Mutations in an antibody Fv against a phosphatase-like domain

The surface covered by this antibody Fv combined a helical stretch, where an isoleucine lay among mostly basic side chains, with neighbouring loops that offered exposed backbone and small hydrophobic patches. It belonged to the beta-lactamase hydrolase-like protein phosphatase-like domain-containing protein from Nitrosomonadaceae.

Target sequence: MPMKPLTRLDANFSASPQIDAEDLPDIKAAGFRSVICNRPDSEDGGTHADHHLLEEAAKKLGLEFAYLPIVPGQINATNIASFKTIVANLPAPTVGYCRLGIRSKTLYERSR

Starting design: VH: QVQLQESGPGLVKPSETLSLTCTVSGFLVDKVNWHWVRQAPGKGLEWLGVINVGGTTYYNTPFTSRLTISVDTSKNQFSLKLSSVTAADTAVYYCARLAEDGDHHWGQGTLVTVSS VL: EIVLTQSPDFQSVTPKEKVTITCRASQSVDFLLHWYQQKPDQSPKLLIKHADTLESGIPSRFSGSGSGTDFTLTINSLEAEDAATYYCQQNFLGPVTFGQGTKLEIK

In silico complex, binder last:
């Protein structure tokens, strides 16, 4: 299976649309060390993979996992600061994801 | 398909509360985010606010003290209340879905006139 | 708040001509910029989503382009029914905002 397209922002961080557990082996093989989920589990009524399932699968592959849910359009100074702290404590390189990847990309860009 | 229909009084007296309901069909009201937008006669579109899945709200700055958006899952509806209205609140009010994936739906709009 | 500035505010246009409307965002909205058409006494009608993707049922004479801060709506061969007000809209960040509108009239 081809890996989902990632948007590389720098050597330490890439943004992705929604990730499923089946993507994680390819993410590991590409050299990533951690994943951060920026999509609320309740979004769209929970029709996407719950972050707990991805966290469990990531642990089995030796990937660290963080959850910082951000409602679409509602990035603010508080959640940018939280994102910066969490990512600084994750082993690089990190993949961040949400529905489209835009929230994760924006959080990273504004936390630099 | 998804349909949105605004309902409520077309005439509201100054200083009273404007109250509108949006009836949603083709979608469960508690599964997605819902928006209210208004348009004063002859003017542009003005976003009022959103209610998110889970019930949190985000209101446009001029309306934070007067606006309440809520959901009623039993009737598959969401609602707008705008308190202390003046003539400046006369507008066509739209309920809408404005999802970031481009899944956008609008009601037909309802004119609310604020007049004594 | 992201301010969207459209140009022109108003244009009188001859049928069959090409019309270009621009929308400039005060900061990047990436590709989360949409175009609406609104005729009198009607709700806004989505034409273009995500800067360049034509909504189902919209005539191919409409197209969109741009990303980041500079966006364009093009009507390649204007029809009489295209007389309307056009709005850009972003839902990238903060309050949803709309451009001030561009009114097109037929000569």

Residues were numbered sequentially along each chain, not by an antibody scheme, and those called heavy or light belonged to the binder. All structures and changes in binding were computed predictions, and none was checked by measurement.

The first trial made G94N in light CDR3, where the glycine formed a backbone-to-backbone hydrogen bond with target Gly73. The variant was far superior to the start by the score and was carried forward. Light Asn94 kept that bond, packed against target Gly73 and added a hydrogen bond to target Gln74. A small polar side chain probably helped by engaging more of a loop that the backbone already held.

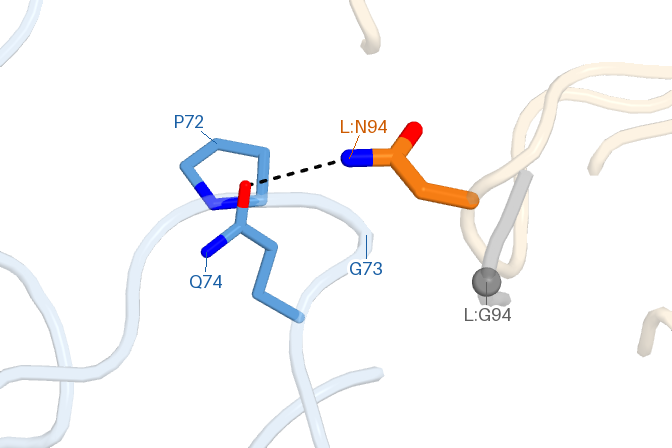
Light G94N, with the old side chain in gray, the new one in orange, and target Pro72, Gly73 and Gln74 in blue. The close-ups each come from a single predicted structure, whose polar contacts are dashed; the text follows the consensus of the predictions, so the two can differ.

The second trial made D30L in light CDR1. The aspartate lay against target Ile102 and formed a salt bridge with target Lys105. By the score, leucine was far inferior to the best design so far, and it was dropped. The variant could not be placed reliably on the target. Leucine might have suited the isoleucine, but it could not pair with the lysine, which was the likely cost.

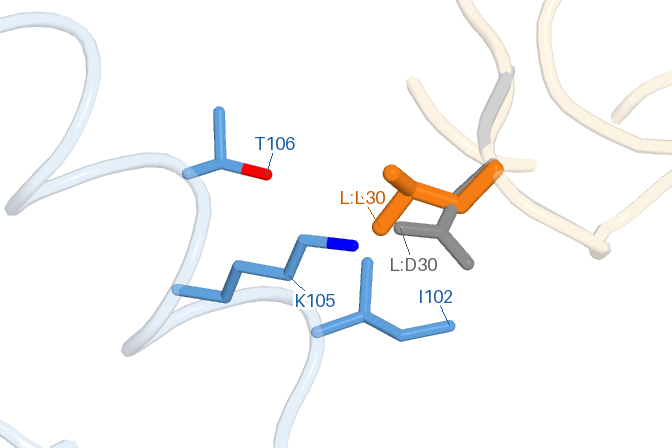
Light D30L laid onto the earlier design's pose, with target Ile102, Lys105 and Thr106.

In the third trial, A99V changed a heavy CDR3 alanine that only grazed target Arg99. The result was far inferior by the score, so alanine stayed. No dependable model of the complex emerged, and so faint an original contact explained little. A branched side chain may have crowded the loop or altered its shape next to heavy Glu100.

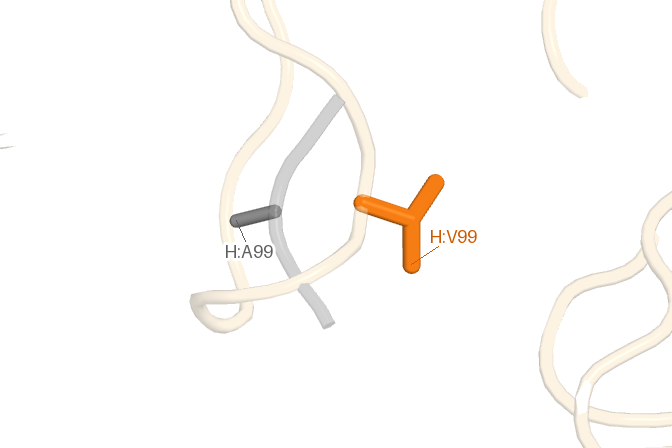
Heavy A99V, with no target residue near enough to be drawn.

The fourth trial, L32V in light CDR1, shortened a leucine that rested on target Ile102. This was far inferior by the score and was not kept. Valine scarcely reached the isoleucine. Elsewhere, light Asn94 lost its hydrogen bond to target Gln74, and heavy Glu100 was no longer near the like charge of target Glu43. The shorter side chain seemed to loosen the packing and shift the wider interface.

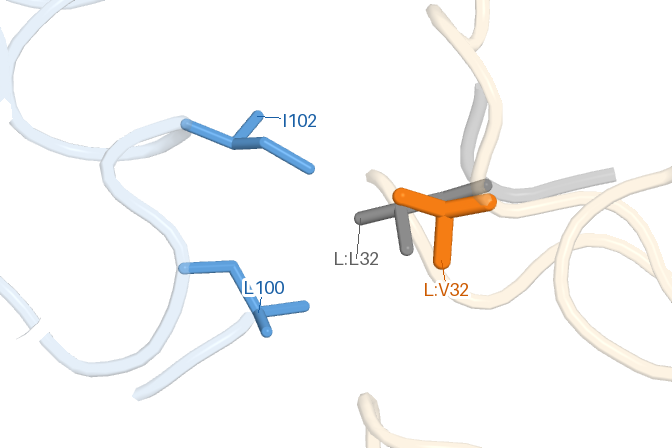
Light L32V, with target Leu100 and Ile102.

The fifth trial made light D30K, replacing the aspartate that touched target Ile102 and paired with target Lys105. Lysine proved far inferior by the score and was set aside. Its binding geometry was too uncertain to read, but the mutation would have put a positive charge beside the target's lysine. Together with the leucine result, this suggested that the position needed its negative charge.

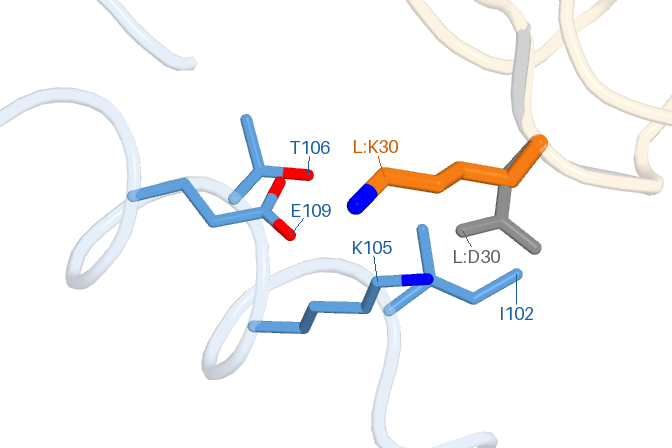
Light D30K laid onto the earlier design's pose, with target Ile102, Lys105, Thr106 and Glu109.

The sixth trial made L93N in light CDR3, where the leucine at that stage only brushed target Gly73 and Ile75. The two designs were about level by the score, and leucine was retained. Asparagine made similarly faint contact with target Gly73, Gln74 and Ile75. Neither side chain was closely engaged, which probably explained why a polar one could stand in for a hydrophobic one.

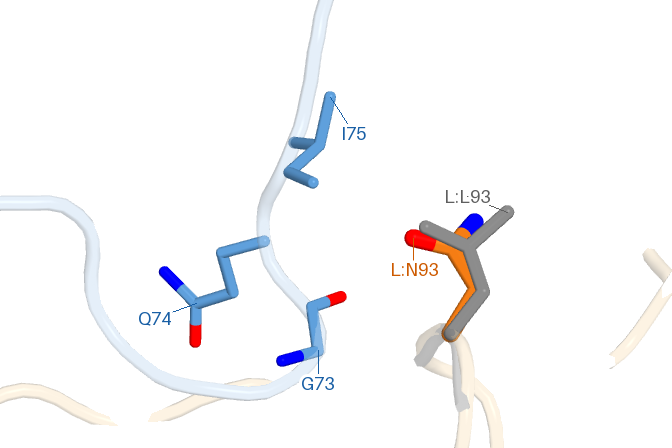
Light L93N, with target Gly73, Gln74 and Ile75.

In the seventh trial, light N94P replaced the asparagine that bonded to the backbone of target Gly73, packed against it and hydrogen-bonded to target Gln74. By the score the variant was far inferior, and asparagine remained. The prediction gave no trustworthy pose. Proline lacks an amide hydrogen and restricts the backbone, so it may have broken the main-chain pairing that both glycine and asparagine allowed.

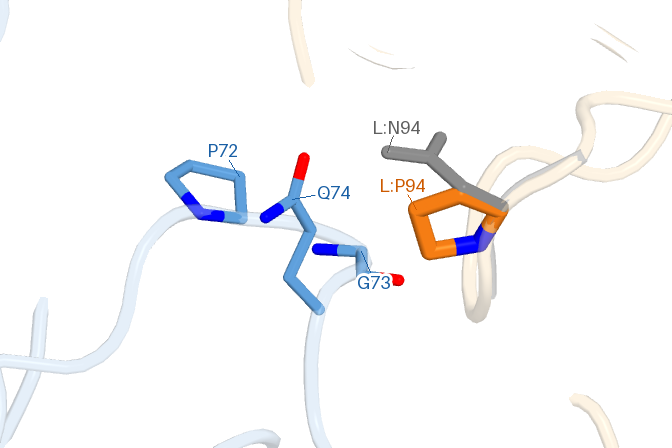
Light N94P laid onto the earlier design's pose, with target Pro72, Gly73 and Gln74.

The eighth trial made F92K in light CDR3, whose phenylalanine lay across target Ile102 and Thr106. It came out far inferior by the score and was discarded. No new contacts could be assigned with confidence. Lysine presumably gave up hydrophobic cover while bringing positive charge toward a helical surface that already carried target Lys105 and Arg110.

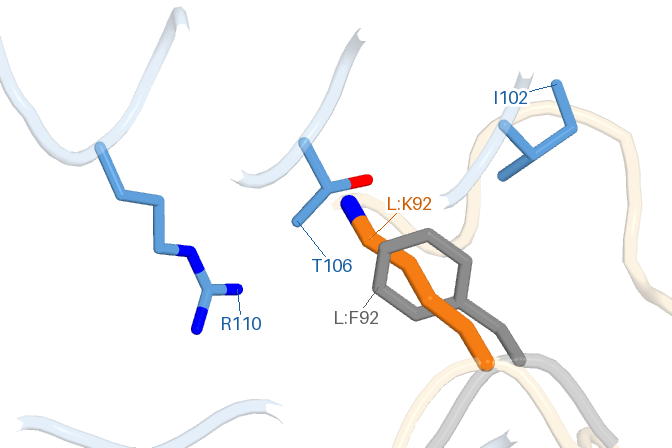
Light F92K, with target Ile102, Thr106 and Arg110.

The ninth trial made E100G in heavy CDR3. The glutamate formed salt bridges with target Arg99 and Arg103 and packed against target Leu100, while lying near the like charge of target Glu43. Glycine was far inferior by the score, and glutamate was kept. The modelled complex had no reliable arrangement. Removing the side chain would have erased both charge pairing and packing, and may also have made the loop more flexible.

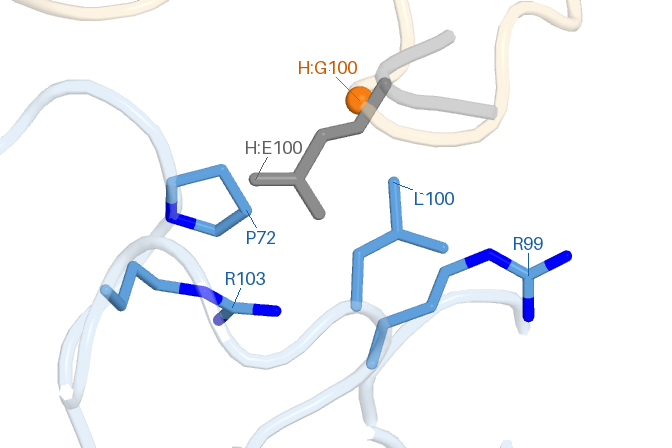
Heavy E100G, with target Pro72, Arg99, Leu100 and Arg103.

The tenth trial, K31T in heavy CDR1, changed a lysine that packed against target Gly45 and shared a backbone hydrogen bond with it. Being far inferior by the score, the mutation was dropped. Threonine preserved the hydrogen bond but lost the packing, and light Asp30 also lost its packing against target Ile102. The long lysine side chain probably supplied contact that a short, branched one could not.

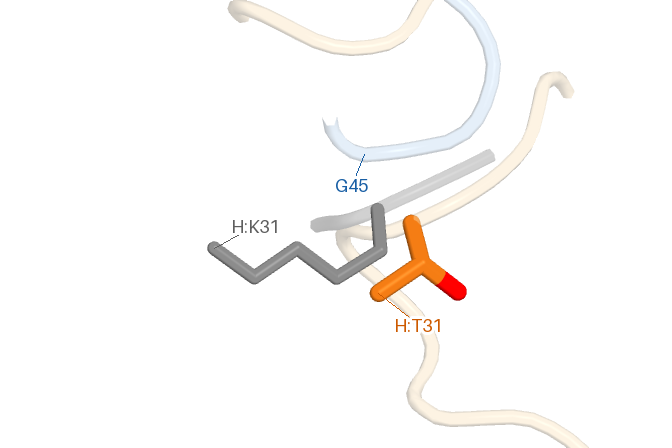
Heavy K31T, with target Gly45.

The eleventh trial made heavy E100D, at the glutamate that bridged target Arg99 and Arg103 and leaned on target Leu100. Aspartate was far inferior by the score and was not adopted. The variant could not be positioned with any certainty. Since aspartate kept the charge and was just one methylene shorter, the position appeared to need reach as well as acidity.

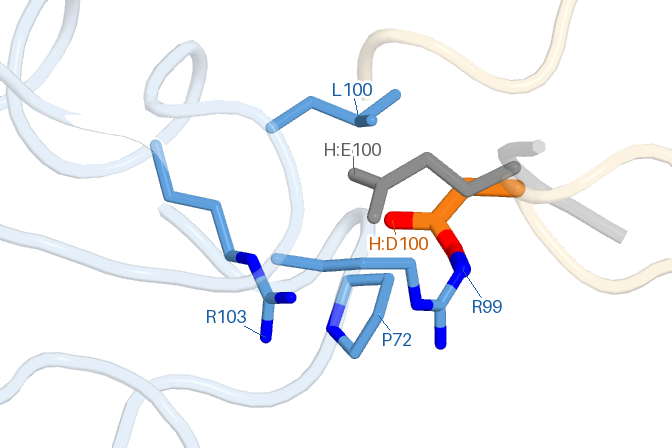
Heavy E100D, with target Pro72, Arg99, Leu100 and Arg103.

In the twelfth trial, V32Y replaced a heavy CDR1 valine that hardly met target Asp44. The variant was superior by the score and became the best design so far, carrying this mutation along with light G94N. Tyrosine packed against target Asp44. Heavy Asn52 also regained its packing with target Val71, as did light Leu93 with target Ile75. The larger side chain likely filled a gap and helped seat the other loops.

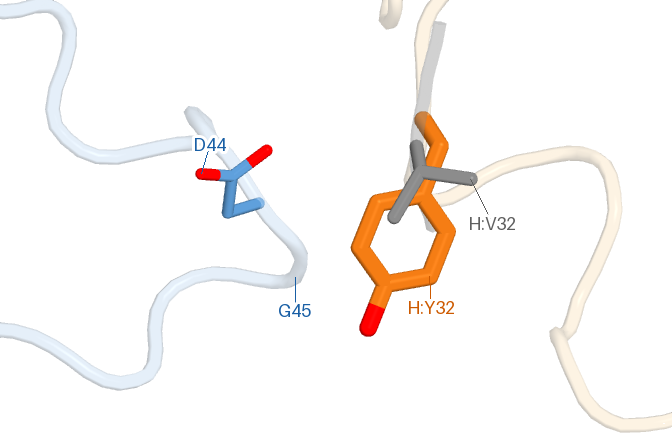
Heavy V32Y, with target Asp44 and Gly45.

The thirteenth trial made light F92L, at the phenylalanine that covered target Ile102 and Thr106. By the score, leucine was superior, and it was carried forward. It made only glancing contact with target Gly73, Ile102, Thr106 and Arg110. Meanwhile heavy Glu100 gained packing against target Ile102, and light Asp30 came near the like charge of target Glu109. The leucine's own contacts did not explain the gain. Perhaps a smaller side chain that stayed nonpolar, unlike lysine, let its neighbours settle closer.

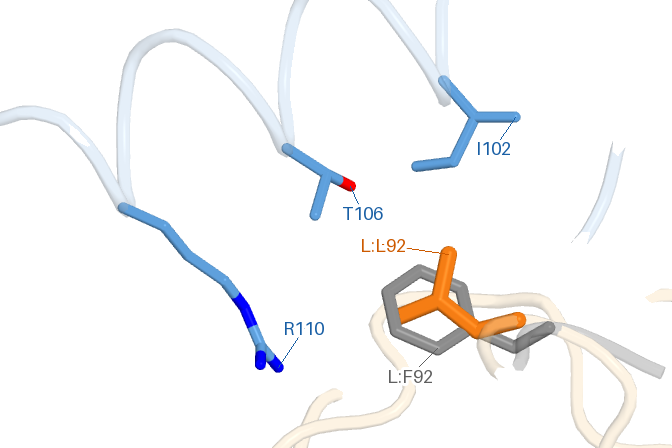
Light F92L, with target Ile102, Thr106 and Arg110.

The fourth trial's mutation, light L32V, was applied to this updated design in the fourteenth trial, with the leucine still resting on target Ile102. It was again far inferior by the score, and leucine stayed. This time valine kept the packing, and the change elsewhere was that heavy Arg97 no longer sat near the like charge of target Arg99. These contacts did not account for the result, although two matching outcomes suggested that leucine's length or shape mattered.

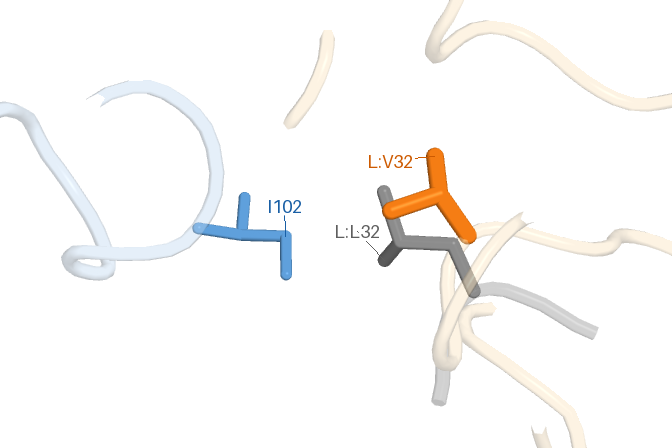
Light L32V, with target Ile102.

The fifteenth trial made heavy Y32H, at the tyrosine that packed against target Asp44. The variant was roughly equal by the score, and tyrosine was retained. Histidine packed against the same aspartate, suggesting that either ring could span a gap that valine had left open.

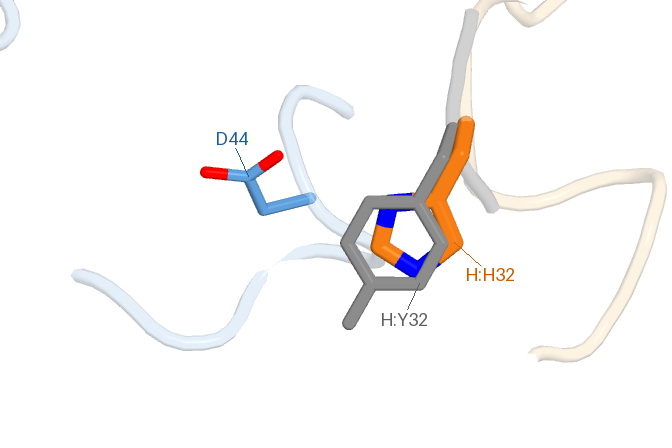
Heavy Y32H, with target Asp44.

The best design overall came from the thirteenth trial and carried heavy V32Y, light F92L and light G94N. It was far superior to the start by the score, and its interface was predicted with confidence.

Final design: VH: QVQLQESGPGLVKPSETLSLTCTVSGFLVDKYNWHWVRQAPGKGLEWLGVINVGGTTYYNTPFTSRLTISVDTSKNQFSLKLSSVTAADTAVYYCARLAEDGDHHWGQGTLVTVSS VL: EIVLTQSPDFQSVTPKEKVTITCRASQSVDFLLHWYQQKPDQSPKLLIKHADTLESGIPSRFSGSGSGTDFTLTINSLEAEDAATYYCQQNLLNPVTFGQGTKLEIK

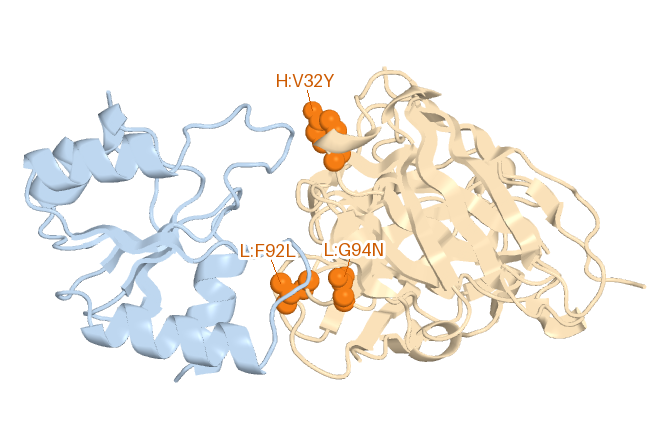
The whole final complex, with the target in pale blue, the binder in pale orange and the side chains that differ from the start as orange spheres.

On the target's basic surface, the predictions favored well-placed acids: aspartate at light 30 for target Lys105, and glutamate at heavy 100 for target Arg103, with the untested heavy Asp101 pairing with target Arg99 in the final model. Around target Ile102 they favored nonpolar side chains, with leucine at light 32 and light 92 alongside the unchanged light Phe31. On the target's loops, they favored backbone hydrogen bonds supported by further contact, from light Asn94 at target Gly73 and Gln74 and from heavy Lys31 at target Gly45, plus a tyrosine or histidine ring at heavy 32 against target Asp44. Light 93 accepted either leucine or asparagine when tested.

The changes to avoid, for predicted binding, were removing or reversing the charge at light 30, shortening heavy Glu100, placing lysine at light 92 or proline at light 94, and introducing short, beta-branched side chains at light 32, heavy 31 or heavy 99.